Substitutions in a nanobody directed against a YqgE/AlgH family protein

The starting design is a nanobody (VHH) of 112 residues, modelled with all three CDRs and part of its framework resting on a YqgE/AlgH family protein from Fibrobacterota. All structures and binding effects described here come from computation, and none has been measured.

Target sequence: MQGSAMELPFPLEQFDEAARKELAKLKNGCVLLSKQELEDPNFKSTVVLICVHNNEGAFGLVLNRPSHMPLSEVFDVEGPKKHTRRKIYIGGPVQQNTLHVLQLSDDASEHAVPIAEGVYLGGEWESLEEVLAAPEEDLRLFLGYSGWGSGQLETEILRGAWEVHNPDVRQVVSGSDEFLVGPIDKIRSRLEASDGRHENDDDQRCV

Starting binder: EVQLVESGGGLVQAGGSLRLSCVASGITIEDGILAWYRQPPGNERDWVATIPPGIKRYADSVKGRFTVSRDNAKNTLYLQMNSLEPEDTATYYCWDLYYQIWGQGTLVTVSS

The two are predicted to dock like this:
């Protein structure tokens, strides 16, 4: 039986150097851009933030699919339009009725998972009402998530299904539509311009 | 390809009942969030009901009269419409939240 959860099911040497270099960019907080080779209809033309990646797999949120349904048509929410029509995004096909919160903050939140500088998954929320009271520029709301099993994302990257980027994540997920609007080619150009601003120093070794 | 196909519409007398069907293909609806909308003649499309895996939601105008349900084995969403009124006359559409696609619609006409 091959390996631990940290090992791919096959040797890396069967993939060319470009594929291996792309895989090396994979880490928490990276942003995936789907390529035409990706045939899965769940992810065609998607930009995905990888929130967690480890030996057991990966958890991500699709960033560029705003929902067209008002929040009150999905959840029992009452009140002013800024609450009942709060913008939400479609994070992925898994558990589509589960709400995930990205917090844009300069402060570490207790119980929140750090994703990137100024970006956290989760937080200490007692109710949906409390979440909705926060300004839209401080929180991003997602229905469902994107999941990969052990080694699956790595294999997809090696086979050319995804480009991997390491942009300024807070800028990508903010209330600005600069990064997330338009055709994939324009989004790619913006991601490339932002790539590596937080990793360029060759000091990214985790300890 | 992902498709939603509605059926079951027709002419019905006020006070009567109809059951609409929405058959999905290219996706599995079991864990999905799907909805029914309706468009009265000459008017905008109105929300009717939403079925997530959990708690169903209904527009005030149909609460107590309409019931949304799904049959996972048939990959089909249903709308049971009871105590129909002439104001329920509309083309009814099925919608999938994740794929953000509509069906072709099925016409319901409620005569007085």
């Amino acid at each position: 039986m091959q390996g631990s959860a940290m090992e791919l099911p096959f040797p890396l040497e069967q993939f060319d150097e470009a594929a291996r270099k792309e895989l090396a960019k994979l880490k928490n907080g990276c942003v995936l851009l789907s390529k035409q080779e990706l045939e899965d209809p769940n992810f065609k033309s998607t930009v995905v933030l990888i929130c967690v990646h480890n030996n057991e797999g990966a958890f991500g949120l699709v960033l560029n699919r705003p929902s067209h349904m008002p929040l009150s048509e999905v959840f029992d929410v009452e009140g002013p339009k800024k609450h009942t029509r709060r913008k939400i995004y479609i994070g992925g096909p898994v558990q589509q009725n589960t709400l995930h919160v990205l917090q844009l903050s300069d402060d570490a939140s207790e119980h929140a998972v750090p994703i990137a500088e100024g970006v956290y998954l989760g937080g200490e929320w007692e109710s949906l009402e409390e979440v909705l009271a926060a300004p839209e520029e401080d929180l991003r709301l997602f229905l469902g998530y994107s999941g990969w099993g052990s080694g699956q994302l790595e294999t997809e990257i090696l086979r050319g299904a995804w480009e991997v980027h390491n942009p300024d994540v807070r800028q990508v997920v903010s209330g600005s539509d600069e990064f997330l609007v338009g055709p994939i080619d324009k989004i790619r150009s913006r991601l490339e311009a932002s790539d590596g601003r937080h990793e360029n120093d060759d000091d990214q070794r985790c300890v | 390809e992902v498709q939603l196909v509605e059926s079951g519409g027709g002419l019905v007398q006020a006070g009567g009942s109809l059951r609409l069907s929405c058959v999905a293909s290219g996706i599995t609806i079991e864990d999905g969030i799907l909805a029914w909308y309706r468009q009265p003649p000459g008017n905008e499309r109105d929300w009717v009901a939403t079925i997530p895996p959990g708690i169903k939601r209904y527009a005030d105008s149909v609460k107590g009269r309409f019931t949304v349900s799904r049959d996972n084995a048939k990959n089909t969403l249903y709308l049971q419409m009871n105590s129909l009124e002439p104001e329920d006359t509309a083309t009814y559409y099925c919608w999938d939240l994740y794929y953000q696609i509509w069906g072709q619609g099925t016409l319901v006409t409620v005569s007085s």

Numbering is sequential along each chain and follows no antibody scheme. The binder's CDR1 meets target Q96, while CDR2 touches target M69 and N97 and runs along S72 to D76. Framework residues Y37 and W47 contact target E73. CDR3 covers target M69, I90 and nearby loop residues, including N42 and R65. Each step modifies the current lead, initially the starting design, and is compared with it.

Step 1 makes I33W in CDR1, where the isoleucine packs on target Q96. On this prediction, the substitution would make binding much weaker. No reliable pose emerges, perhaps because the indole ring is too large for the space.

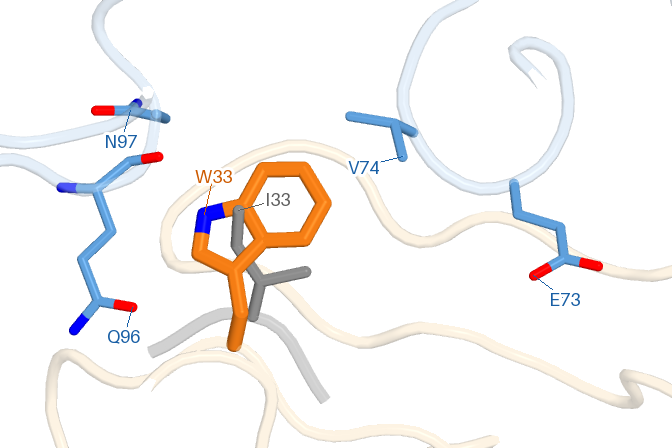
I33W near target E73, V74, Q96 and N97, with the old side chain gray, the new one orange and target residues blue. Here and below, any dashes link polar atoms that lie close in one sampled model; the text counts only contacts that most of the models share.

Step 2 combines I33T, T50R, L97Y and Y98S. I33 touches target Q96, T50 and L97 both pack on M69, and T50 hydrogen-bonds to the E73 backbone. Y98 bonds to target N42 and R65 and lies against I90, G92, P93 and Q96. Carrying these substitutions, the binder is predicted to interact far more weakly than the current lead. It cannot be placed with confidence, and no single substitution can be blamed.

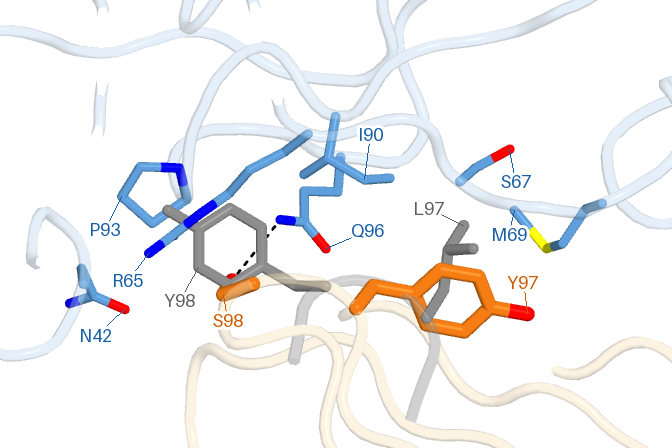
Y98S and L97Y beside target N42, R65, M69, I90 and P93.

Step 3 introduces L34F in CDR1 and P52I, P53I and I55N in CDR2. P53 packs on target N97 and P52 grazes it, while L34 and I55 make no lasting contact. The variant is computed to be roughly affinity-neutral and is not kept. I52 now packs on N97 and I53 only brushes it, so one contact may simply replace another. N55 skims target V74, and F34 stays out of the interface.

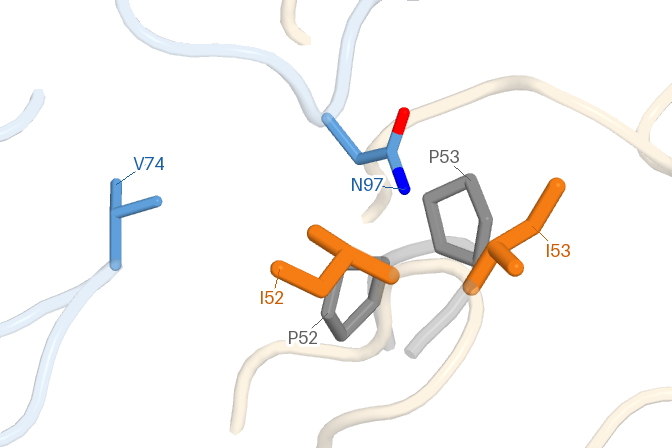
P53I and P52I beside target V74 and N97.

Step 4 makes I33L, P53G and I55G. I33 rests on target Q96, P53 rests on N97, and I55 has no stable partner. Incorporating these substitutions is expected to boost affinity, and the variant becomes the current lead. L33 packs on target M69, V74 and Q96, and its backbone hydrogen-bonds to Q96. The glycines contribute little contact, but binder P52 now packs on N97 and T50 on E73. Added nonpolar packing or a more pliable CDR2 could explain the gain.

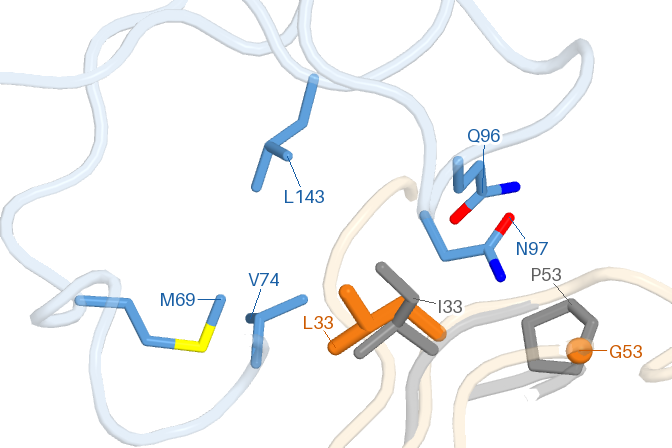
I33L and P53G with target M69, V74, Q96 and N97.

Step 5 combines G53L, R57H and Y98S. G53 grazes target N97, and Y98 still bonds to N42 and R65. R57 lies along target E73 to D76, bonds to the S72 and F75 backbones, and forms a salt bridge with D76. Judged against the current lead, the set confers greatly diminished predicted binding. No dependable pose results, plausibly because two extensive contacts are disturbed at once.

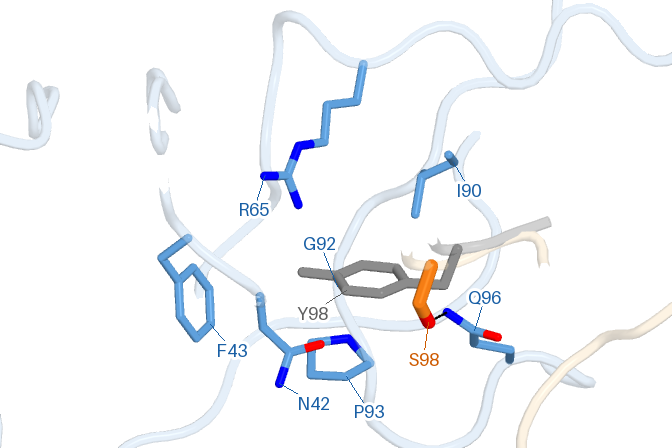
Y98S among target N42, R65, I90, G92, P93 and Q96.

Step 6 makes R57S alone, replacing the arginine that spans target S72 to D76. On this prediction, binding would be much weaker. S57 only brushes E73, V74 and D76, although binder T50 regains packing on M69. In this loop, serine appears too short to replace the hydrogen bonds, and it has no charge to pair with D76.

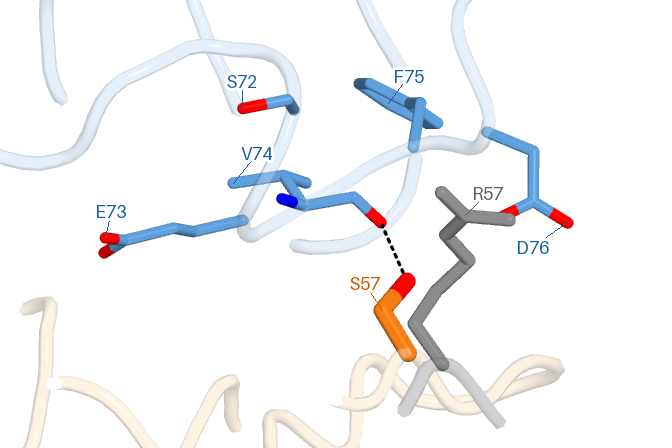
R57S alongside target S72 to D76.

Step 7 introduces L33S, G53H, R57N and Q100V. L33 packs on target M69, V74 and Q96, G53 skims N97, R57 pairs with D76, and Q100 rests on I90. So altered, the binder forms a far weaker modelled interaction than the current lead. Its placement is uncertain. Losing both nonpolar packing and the salt bridge may contribute.

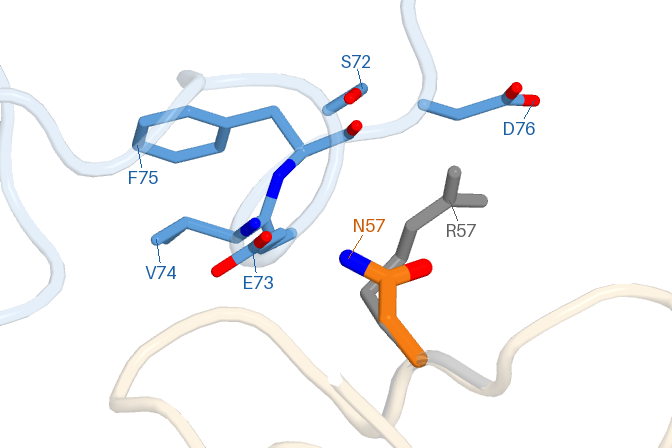
R57N beside target S72 to D76, with the variant laid onto the earlier design's pose.

Step 8 makes G32T, L33M, T50L and Y98P. G32 grazes target Q96, L33 packs on M69, V74 and Q96, T50 bonds to the E73 backbone, and Y98 bonds to N42 and R65. The combination is predicted to be strongly affinity-reducing. No convincing pose is found. Leucine and proline lack the hydroxyl groups they replace, and proline may distort CDR3, but these effects cannot be separated.

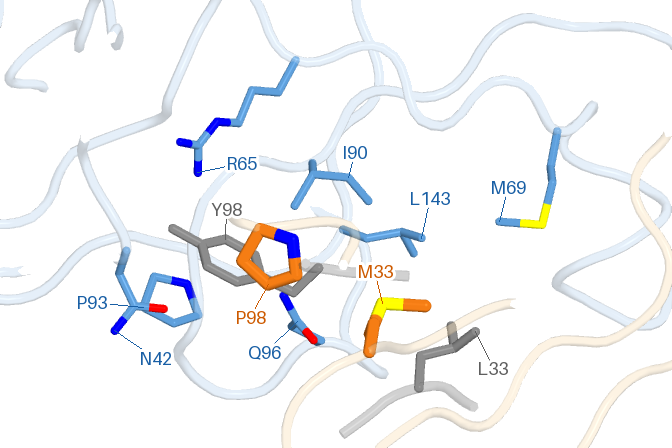
Y98P and L33M near target N42, R65, M69, I90 and Q96.

Step 9 makes L33V, shortening the side chain that touches target M69, V74 and Q96. Incorporating it is expected to raise affinity, and it is carried forward. V33 packs on target N97 instead. Binder L97 gains packing on target S67, while Y99 loses its hydrogen bond to N42. The contacts do not clearly explain the gain, though a compact side chain may let the loops settle better.

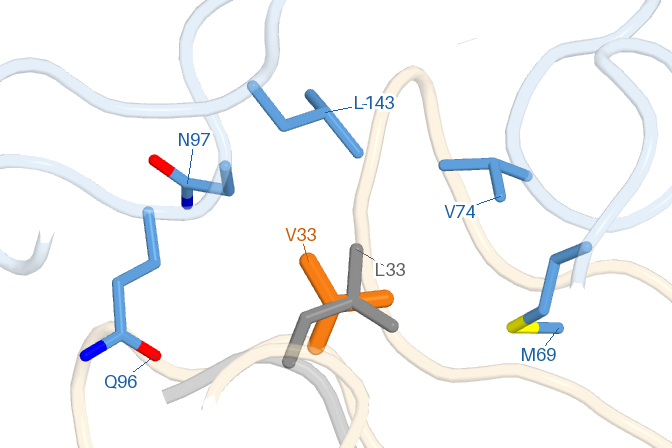
L33V among target M69, V74, Q96 and N97.

Step 10 combines V33T, P52S and Y98H. V33 and P52 pack on target N97, while Y98 bonds to N42 and covers I90, G92, P93 and Q96. Against the current lead, these substitutions confer much poorer computed binding. T33 and S52 both hydrogen-bond to N97, and H98 keeps most of the tyrosine's contacts. Binder W95 gains packing on target M69, but L97 leaves L143 and R57 leaves E73. The new polar bonds may be poor compensation for nonpolar packing.

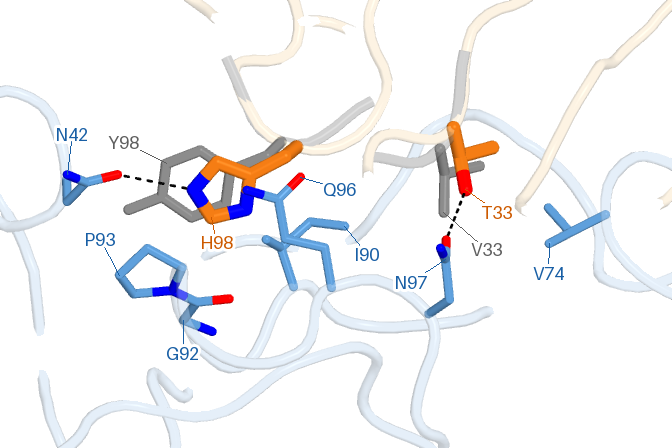
Y98H and V33T with target N42, I90, P93, Q96 and N97.

Step 11 introduces T50A, P52D and G54D in CDR2. T50 packs on target M69 and bonds to the E73 backbone, P52 rests on N97, and G54 forms a backbone-to-backbone hydrogen bond with V74. On this prediction, the set would weaken binding greatly. The model gives no trustworthy pose. Two added carboxylates may be unwelcome near the target's acidic E73 and D76.

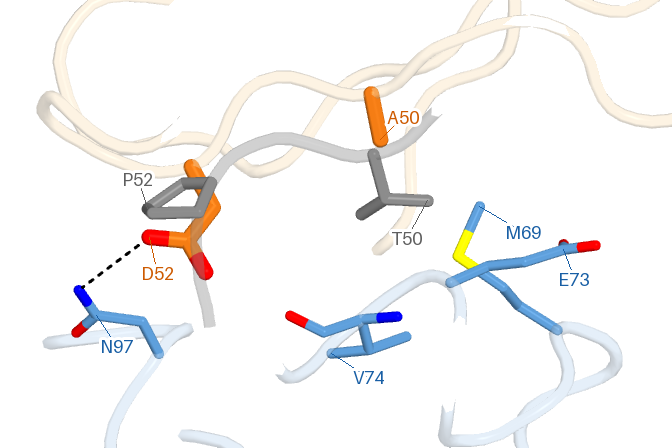
T50A and P52D near target M69, E73, V74 and N97.

Step 12 makes R57S again, now alongside V33, with the arginine still bonding to target S72, F75 and D76. Carrying it, the binder is predicted to interact far more weakly than the current lead. S57 makes no lasting contact, and binder L97 loses its packing on target S67. New contacts from V33 to target Q96 and from Y37 to E73 apparently cannot offset the missing arginine.

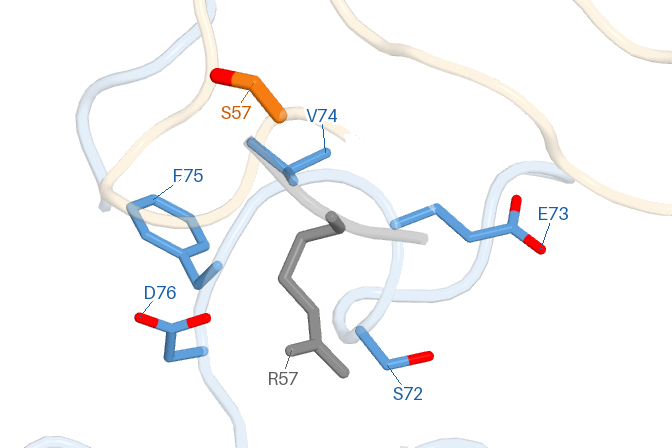
R57S beside target S72, E73, V74, F75 and D76.

Step 13 makes T28I in CDR1, where the threonine has no steady partner on the target. The change is computed to be about affinity-neutral and is not retained. I28 also stays clear of the target, which probably explains the indifference.

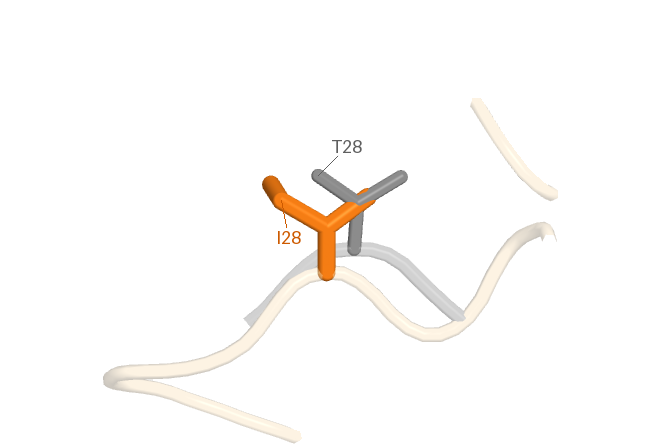
T28I, with no target residue close enough to be drawn.

Step 14 makes V33R, replacing the valine that packs on target N97. Incorporating it is expected to reduce affinity sharply. As with tryptophan here, no reliable pose emerges. A long, charged side chain probably fits poorly in this partly nonpolar space.

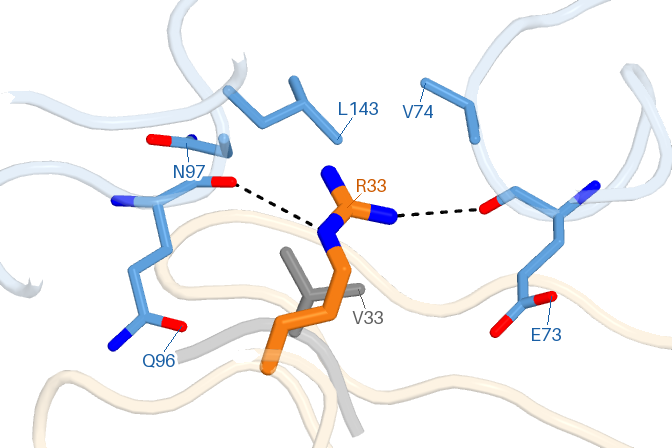
V33R near target E73, V74, Q96, N97 and L143.

Step 15 combines G32A, P52I, K56T and R57S. G32 grazes target Q96, P52 packs on N97, K56 makes no stable contact, and R57 spans S72 to D76. Judged against the current lead, the set confers improved predicted binding, and all four substitutions are kept. I52 packs on target V74, F75 and N97, while S57 bonds to the V74 backbone and packs on D76. A32 and T56 only brush Q96 and D76, respectively. Binder W47 and Q100 gain hydrogen bonds to the target backbone at E73 and S67, and T50 packs on V74.

Since R57S alone is twice unfavorable in the predictions, its effect seems to depend on its neighbors. I52 may supply packing that makes the arginine dispensable, although no variant isolates this.

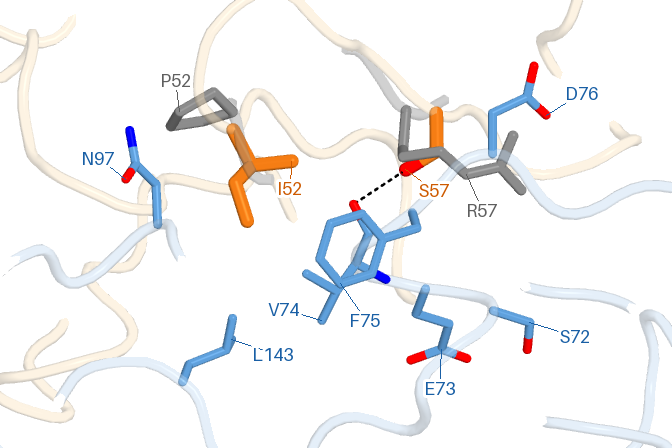
R57S and P52I with target S72 to D76 and N97.

Step 16 makes L97K in CDR3, where the leucine packs on target S67, M69, I90 and L143. On this prediction, the substitution would make binding much weaker. The binder adopts a different pose, with K97 against target W125. The largely hydrophobic patch probably cannot accommodate a buried charge.

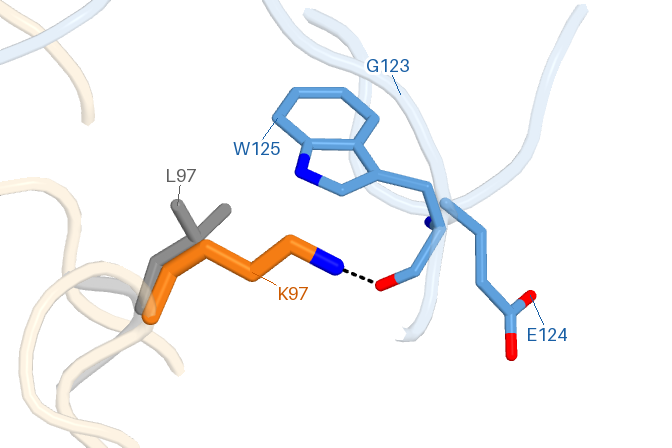
L97K near target G123, E124 and W125, with the old binder laid onto the new pose.

The best design overall is that of step 15, which carries G32A, I33V, P52I, P53G, I55G, K56T and R57S. Its interface is modelled with confidence, and its predicted binding is far stronger than that of the starting design.

Final binder: EVQLVESGGGLVQAGGSLRLSCVASGITIEDAVLAWYRQPPGNERDWVATIIGGGTSYADSVKGRFTVSRDNAKNTLYLQMNSLEPEDTATYYCWDLYYQIWGQGTLVTVSS

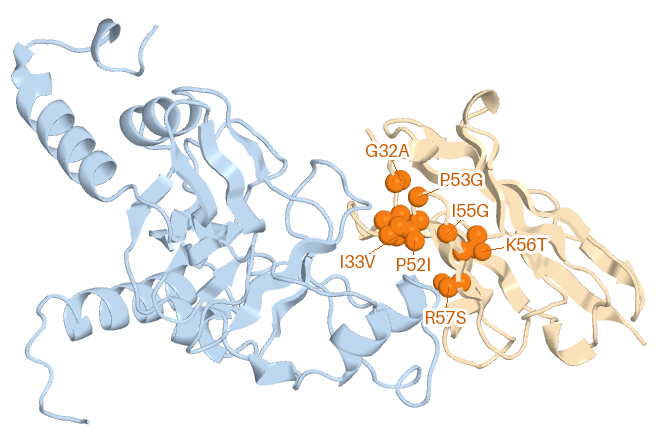
The whole final complex, with the target pale blue, the binder pale orange and side chains that differ from the start as orange spheres.

For this target, the predictions favor a CDR3 with a nonpolar residue such as L97 on the patch formed by target M69, I90 and L143. Beside it, binder Y98 offers a ring to target I90, G92 and P93 and hydrogen bonds to N42 and R65. Every variant replacing this tyrosine fares much worse, though always with other substitutions present. Binder position 33 favors a compact aliphatic side chain, with valine preferred to leucine.

Along target E73 to D76, the predictions favor hydrogen bonds to the backbone, supplied by binder W47, T50 and S57, together with nonpolar packing from I52 on V74 and F75. Position 57 favors arginine in the earlier CDR2, and serine does well only with the accompanying substitutions of step 15. The predictions argue against tryptophan or arginine at binder position 33, lysine at 97 and shortening R57 on its own. Less certainly, they also disfavor acidic residues at 52 and 54 and small polar residues in place of the packing at 33 and 52.